Mutating a minibinder against the transcriptional regulator PadR

The target is regulatory protein PadR, a PadR family transcriptional regulator from the Terrabacteria group.

Target sequence, possibly a single domain: MIEKTQLLKGVLEGAILGIISEKETYGYKLLDKLKQNGFLIGDGSIYPLLLRMEKKELIKGEMRPSSDGPNRKYYSLTEKGEQSLLEFKHFWDSVNKAVKKSIYTKDDDYKNETIS

Starting minibinder, 77 residues: PSPTAREVLKIAADAEKEVIKLARKGKRKKALKVAKKASKRQMKLALKDIEEGGEDEDQDEILAAMFFVDPLIYALQ

This is the structural model for those sequences.
Amino acid sequence: MIEKTQLLKGVLEGAILGIISEKETYGYKLLDKLKQNGFLIGDGSIYPLLLRMEKKELIKGEMRPSSDGPNRKYYSLTEKGEQSLLEFKHFWDSVNKAVKKSIYTKDDDYKNETIS
Amino acid sequence: PSPTAREVLKIAADAEKEVIKLARKGKRKKALKVAKKASKRQMKLALKDIEEGGEDEDQDEILAAMFFVDPLIYALQ
């Protein structure tokens, strides 16, 4: 049980870095994007994760005013965060290939990963 | 696991038991409230530990433990 959630934590950190690298964003929008991408994650989990990533200096937050809503804490990648994302992409590609080779056989030769 | 991680896991286990019990009785709204309350309690513990500068390994365990409740909330919505 806990081992699956530790794997999820590591994958979530990588996904968060990827989303922020494309466009800086704030917590609610990031959570919505993660849900759209298929993560089963809630607001109770996202904010501690973001705080931890901020303390690890992978992301930085900046309060910004908004004309149509409350001030929002926007996140962007640090230089360390950009490097960590690069490393995660290589790691994930390697793990994904290895796992697919191990769990799919000749009987699974159809494309079962046409969507993410 | 650290004392905080143990507490976060206990909250998840207790919530899961209650959610299953309520869901079997058809009480999905009550089950959802239980899961959300557990998630909020876990969030408070995690934020406090992170703000107080807990050990990196302990914080990793705490964060991993928090993800047990999210699937329950998703399934009940």

Every structure and outcome here is a computed prediction, not a measurement.

The binder meets the target mainly through its second and third helices. Helix 2 lies across the target's Gly44, Pro48 and Leu51. Helix 3 runs from the target's positively charged Arg52 and Lys9, past Thr5 and Ser45, to a loop containing Leu40, Ile41 and Gly42. All mutations are in the binder. Each candidate is made from the best design so far and compared with it, and only improvements are carried forward.

1. S39D/L47A changes helix 2, where Ser39 grazes the target's Gly44 and Leu47 rests against its Pro48 and Leu51. What is the verdict? Result: detrimental to predicted binding. Asp39 gains a hydrogen bond to the Gly44 backbone, but Ala47 hardly reaches the target, and the binder's Asp56 loses its salt bridge to target Arg52. The losses probably outweigh the new bond.

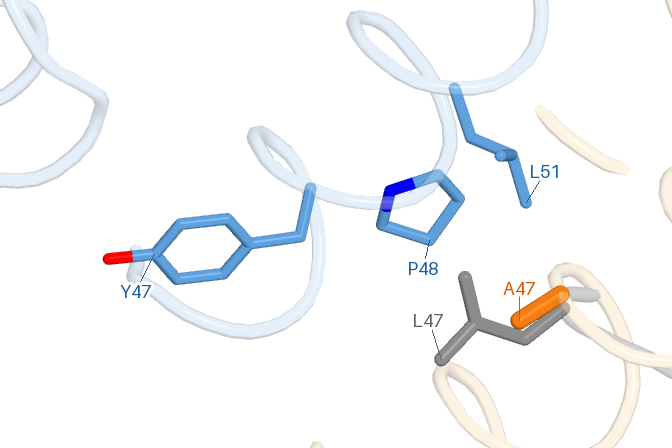
L47A is shown with the old side chain in gray, the new one in orange, and target residues Tyr47, Pro48 and Leu51 in blue. Each close-up shows one of several predicted models, with close polar atoms joined by dashes; some don't hold up in repeat predictions, and the text doesn't count them.

2. Q59W/L63I changes helix 3, where Gln59 hydrogen-bonds to target Arg52 and Leu63 nestles among the target's Lys9, Pro48, Leu49 and Arg52. Could the pair boost affinity? Result: no, predicted binding stays about level. Trp59 takes over the leucine's contacts, while Ile63 keeps only Lys9. The ring's packing may just offset the loss of polar bonds to Arg52.

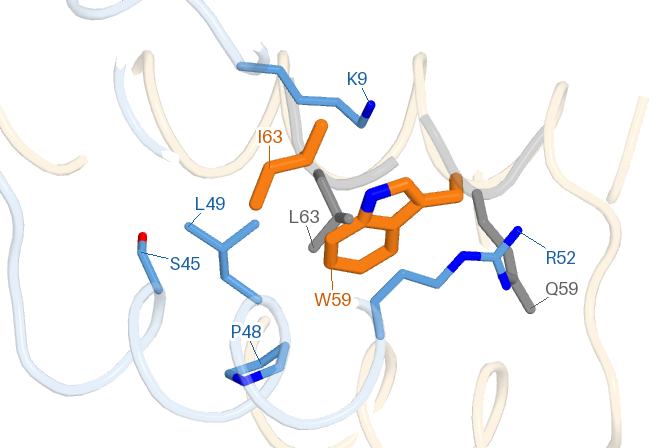
Q59W/L63I is shown with target Lys9, Pro48, Leu49 and Arg52.

3. M43L replaces a helix 2 methionine lying against the target's Gly44 and Pro48. How does it affect the bound state? Result: the modelled complex is greatly destabilised. No reliable binding arrangement emerges. Both side chains are hydrophobic, so shape may matter: flexible methionine could fit where branched leucine cannot.

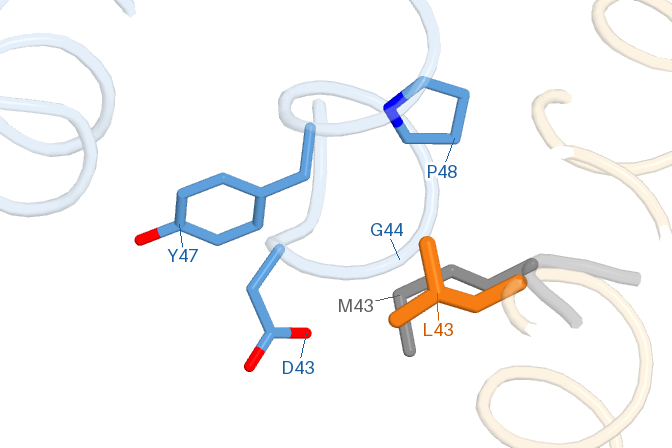
M43L is shown with target Gly44, Tyr47 and Pro48.

4. A64S/Y74H alters helix 3, where Ala64 touches the target's Thr5 and Gln6, and Tyr74 its Leu40. True or false: predicted binding falls below that of the best design so far? Result: false, it improves, and both mutations are kept. Ser64 adds a hydrogen bond to the Gln6 backbone, and His74 still meets Leu40. Either mutation could be responsible.

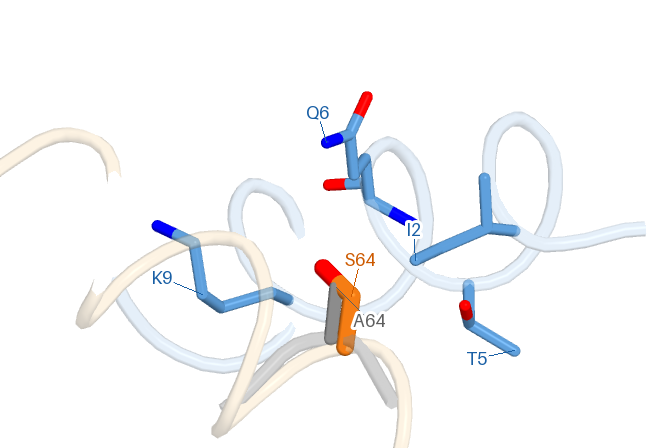
A64S is shown with target Ile2, Thr5, Gln6 and Lys9.

5. M66S shortens a helix 3 methionine that leans on target Pro48. Is it predicted to improve on the best design so far? Result: no, it is a step backward. Ser66 only brushes target Ser45, so it seems to surrender hydrophobic contact for little return in this setting.

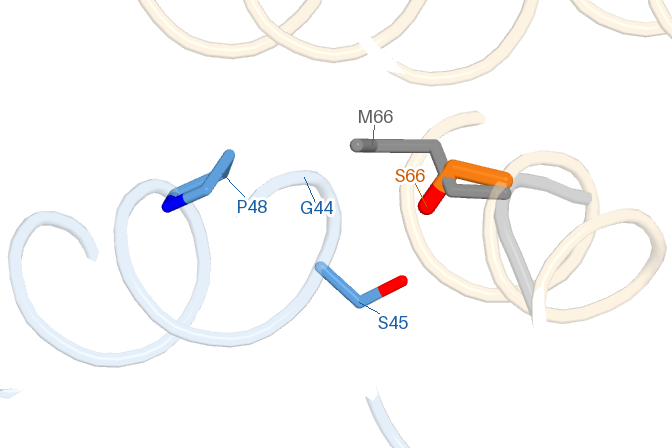
M66S is shown with target Gly44, Ser45 and Pro48.

6. E61I replaces a helix 3 glutamate that just reaches target Gln6. What is the verdict? Result: beneficial to predicted binding, so E61I is carried forward. Ile61 has no lasting contact with the target, and the binder's Leu63, Ser64 and Phe68 each lose some packing. The contacts do not explain the gain.

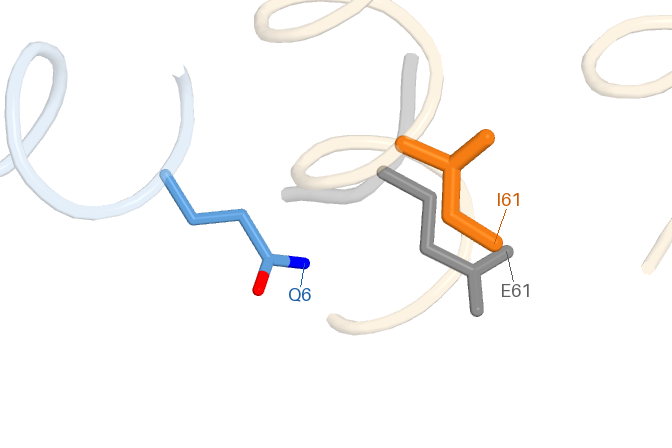
E61I is shown with target Gln6.

7. L47V/D70T changes both interface helices. Leu47 covers the target's Pro48 and Leu51, while Asp70 touches its Ile41 and hydrogen-bonds to its Ser45 and Gly42 backbone. Could these mutations strengthen binding? Result: no, predicted binding drops sharply. Val47 loses Leu51, and Thr70 keeps the Ser45 bond but loses the one to Gly42. Either loss may matter, and new contact with target Leu40 does not appear to compensate.

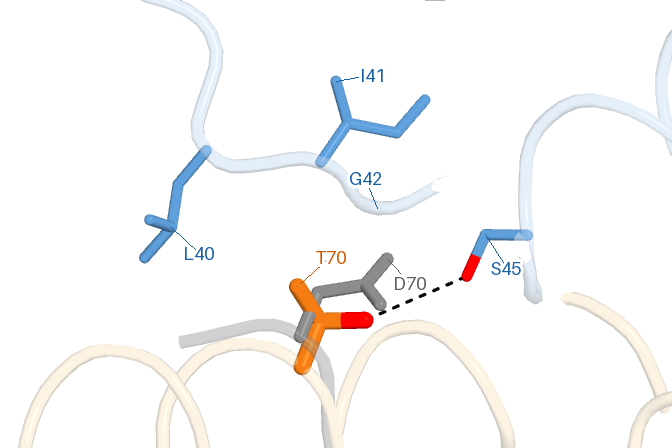
D70T is shown with target Leu40, Ile41, Gly42 and Ser45.

8. I50A trims a helix 2 isoleucine seated among the target's Pro48, Leu51 and Arg52. What happens to the bound state? Result: it is predicted to be much less stable. Ala50 reaches only Leu51, and the backbone of binder Asp56 loses its hydrogen bond to Arg52. Isoleucine probably both fills this patch and steadies the polar contacts beside it.

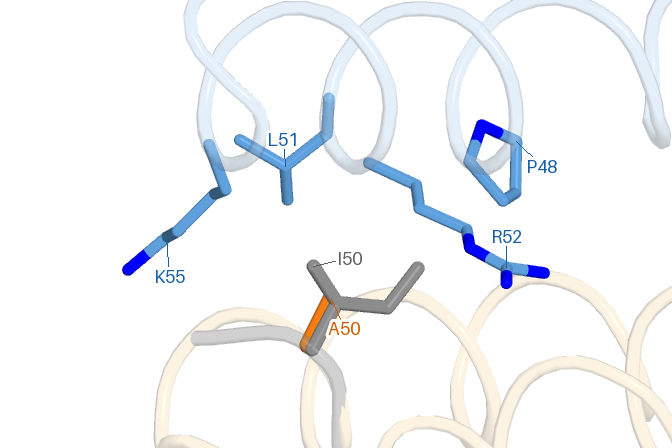
I50A is shown with target Pro48, Leu51, Arg52 and Lys55.

9. I50E/Q59D puts acids in place of that same isoleucine and of Gln59, which hydrogen-bonds to target Arg52. True or false: the candidate is expected to bind less well than the best design so far? Result: true, far less well. The binder cannot be placed with confidence. Although acids can pair with arginine, burying a charge against the target's Pro48 and Leu51 may be costly, as may adding one near the binder's Asp56 and Asp60.

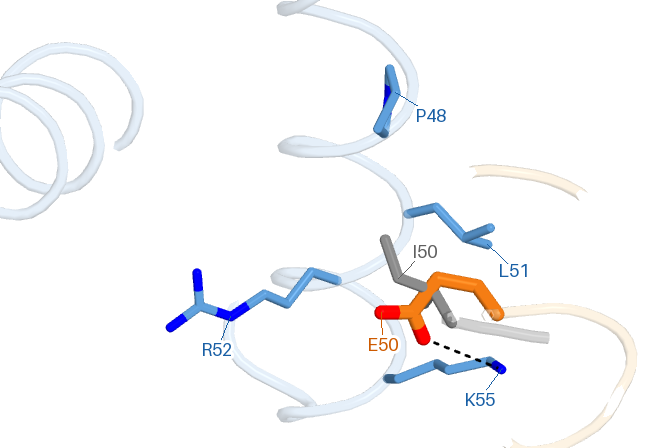
I50E is shown with target Pro48, Leu51, Arg52 and Lys55.

10. M66S/P71E changes helix 3, where Met66 contacts target Pro48 and Pro71 skims target Leu40. Is this a predicted improvement? Result: yes, and both mutations are kept. Ser66 hydrogen-bonds to target Ser45, binder Met43 gains contact with target Tyr47, and Glu71 makes no persistent contact. Proline disrupts helices, so replacing it may position the serine better than in candidate 5. However, E61I has also arrived since then, so P71E cannot take sole credit.

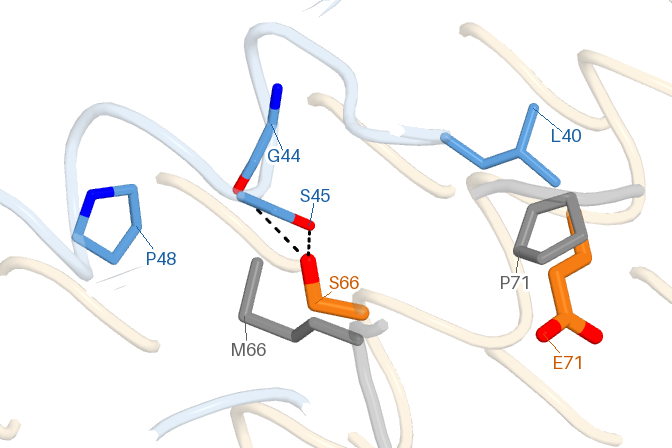
M66S/P71E is shown with target Leu40, Gly44, Ser45 and Pro48.

11. S64A restores the original alanine in helix 3, where Ser64 now touches and hydrogen-bonds to target Thr5. What is the verdict? Result: neutral for predicted binding, so Ser64 stays. Ala64 still touches Thr5 without the bond. The hydroxyl seems dispensable here, which hints that Y74H contributes to the gain in candidate 4.

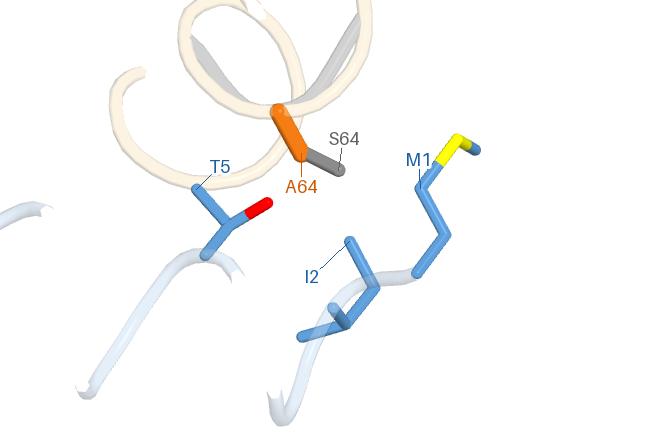
S64A is shown with target Met1, Ile2 and Thr5.

12. F67M/D70E alters helix 3. Phe67 sits among the target's Thr5, Leu8, Leu12 and Ser45, and Asp70 bonds to its Gly42 and Ser45. Could the pair raise affinity? Result: no, predicted binding is about the same. Met67 retains only Thr5 and Leu12, while Glu70 hydrogen-bonds to the target backbone at Gly42, Gly44 and Ser45. The added bonds may balance the reduced packing.

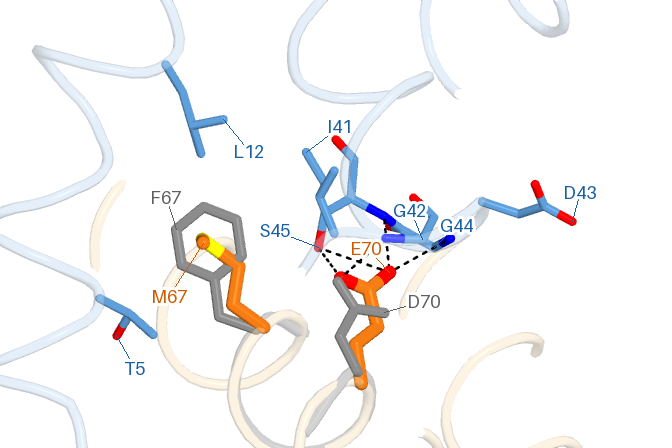
F67M/D70E is shown with target Thr5, Leu12, Gly42, Gly44 and Ser45.

13. I50M/Q59I replaces two neighbours of target Arg52: Ile50, which lies against it, and Gln59, which hydrogen-bonds to it. How does the bound state respond? Result: the modelled complex is strongly destabilised. Met50 keeps the isoleucine's contacts and adds target Lys55, but Ile59 cannot form the hydrogen bond, and binder Glu51 loses its salt bridge to Lys55. Extra hydrophobic contact apparently fails to replace these polar links.

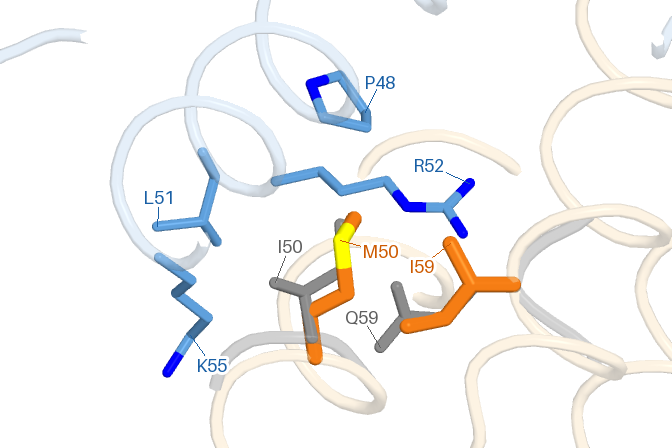
I50M/Q59I is shown with target Pro48, Leu51, Arg52 and Lys55.

14. D70Q puts a neutral amide in place of the helix 3 aspartate beside the target's Ile41, Gly42 and Ser45. True or false: predicted binding is weaker than for the best design so far? Result: true, it is weaker. Gln70 keeps the Gly42 bond but loses Ile41 and Ser45. A carboxylate probably suits this site because the start of a helix, here the target's, exposes backbone NH groups that favor negative charge.

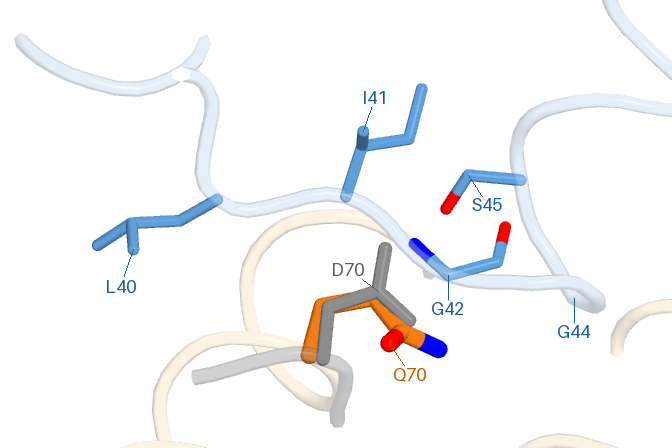
D70Q is shown with target Ile41, Gly42, Gly44 and Ser45.

15. Q59E/H74V changes opposite ends of helix 3, where Gln59 bonds to target Arg52 and His74 touches target Leu40. Is an improvement predicted? Result: no, a step backward. Glu59 forms salt bridges with the target's Lys9 and Arg52, and Val74 still meets Leu40, but the binder's Asp56 and Asp60 each lose a bond to Arg52. The new acid may compete with its neighbours, though the valine could also be at fault.

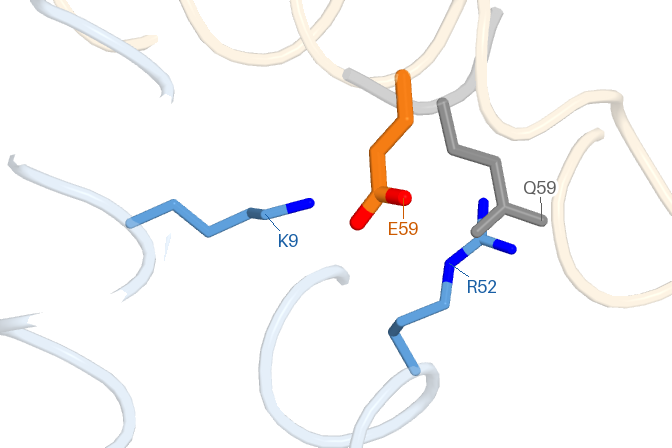
Q59E is shown with target Lys9 and Arg52.

16. M43Y/F67Q replaces Met43, which covers the target's Gly44, Tyr47 and Pro48, and Phe67, which meets its Thr5, Leu8, Leu12 and Ser45. What is the verdict? Result: highly detrimental to predicted binding. No trustworthy model of the complex results. Tyrosine may be too bulky for the first site, or glutamine too polar for the second.

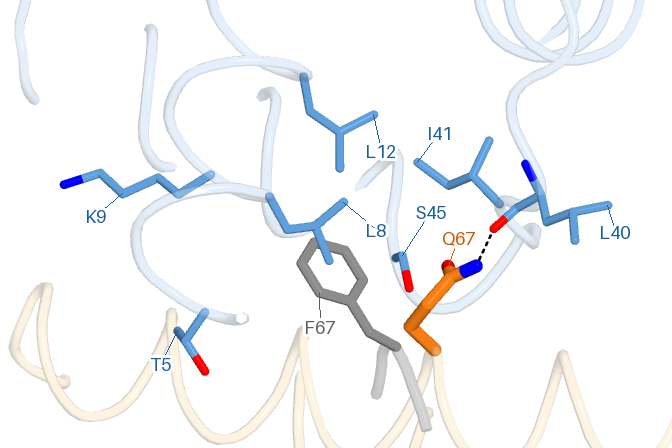
F67Q is shown with target Thr5, Leu8, Leu12 and Ser45.

17. L47R introduces a positive charge where Leu47 of helix 2 meets the target's Pro48 and Leu51. Could it boost affinity? Result: no, predicted binding declines. Arg47 keeps both contacts, but the binder's Glu51 and Asp56 lose their salt bridges to target Lys55 and Arg52. Positive charge near these basic residues probably unsettles the pairing.

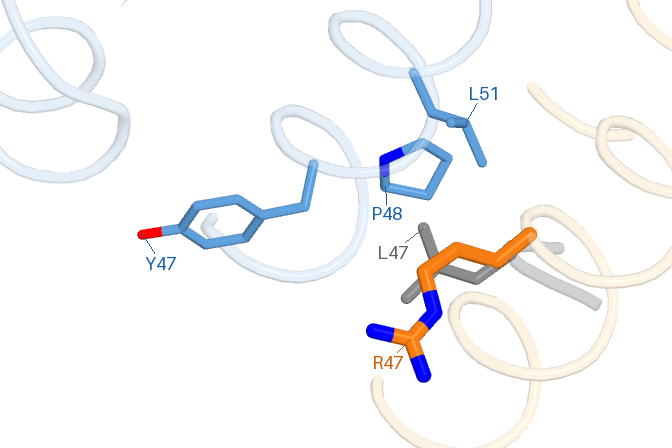
L47R is shown with target Tyr47, Pro48 and Leu51.

18. D56L/F67N changes helix 3, where Asp56 pairs with target Arg52 and Phe67 lies against the target's Leu8 and Leu12. How does the bound state fare? Result: it is predicted to be severely destabilised. The binder shifts, Leu56 scarcely reaches Arg52, and Asn67 makes only a hydrogen bond from its backbone to target Ser45. Losing the salt bridge, the aromatic packing or both could account for this.

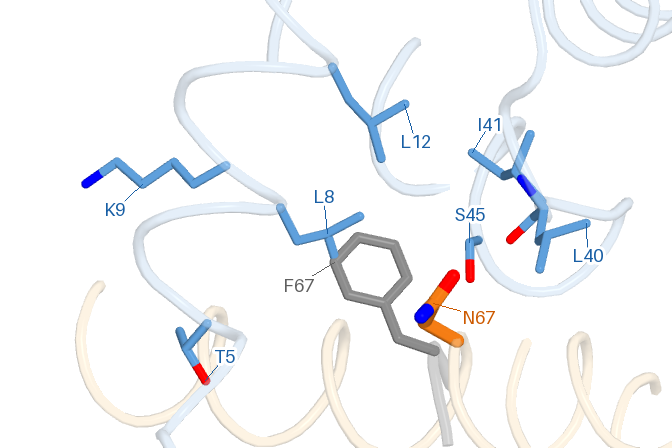
F67N is shown with target Thr5, Leu8, Leu12 and Ser45.

19. I20V/E55K changes Ile20 in helix 1 and Glu55 in a loop, neither in steady contact with the target. True or false: this candidate is expected to bind less well than the best design so far? Result: false, predicted binding is roughly equal. Neither new residue engages the target, which probably explains the tolerance, although binder Glu51 loses its salt bridge to target Lys55.

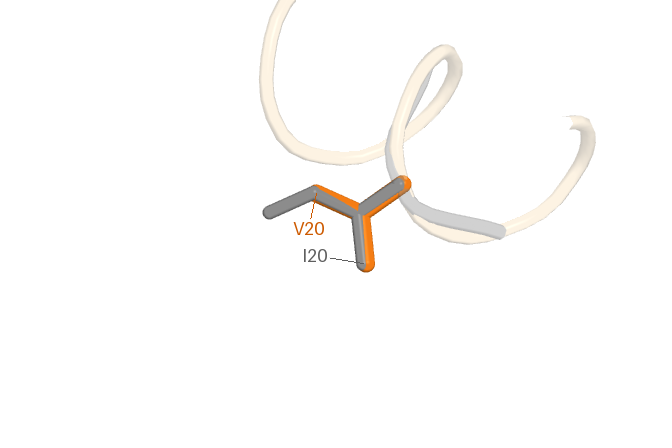
I20V is shown with no target residue close enough to draw.

The best design overall is candidate 10. It carries E61I/A64S/M66S/P71E/Y74H and has a confidently modelled interface, with far better predicted binding than the starting design.

Final sequence: PSPTAREVLKIAADAEKEVIKLARKGKRKKALKVAKKASKRQMKLALKDIEEGGEDEDQDIILSASFFVDELIHALQ

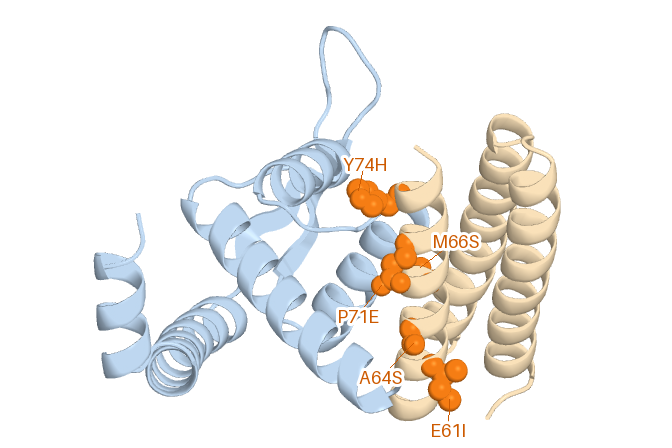
The final complex is shown with the target pale blue, the binder pale orange and side chains that differ from the start as orange spheres.

What does this target want from a binder? The predictions favor well-fitted hydrophobic side chains over its Pro48 and Leu51, supplied by the binder's Met43, Leu47 and Ile50. The clearest evidence is the large cost of M43L and of I50A, each made alone. Beside the target's Leu8 and Leu12, they favor a large nonpolar residue at binder position 67: phenylalanine, or methionine when accompanied by D70E.

Around this packing, the predictions favor a carboxylate at binder position 70, facing the target's Gly42 and Ser45, and the binder's Asp56, Gln59 and Asp60 around target Arg52, with Asp60 also reaching target Lys9. Elsewhere in the binder, position 64 accepts serine or alanine, His74 is retained, Ile61 helps for reasons the contacts do not reveal, and Ser66 is favored only in the design that also has Ile61 and Glu71.

The predictions argue against shrinking or charging the binder's hydrophobic contacts at positions 47 and 50, and against neutralising position 70. Candidates with a polar residue at 67 or another acid at 59 also fare poorly, though each carries a second mutation. A new hydrogen bond or salt bridge should always be weighed against the contacts lost around it.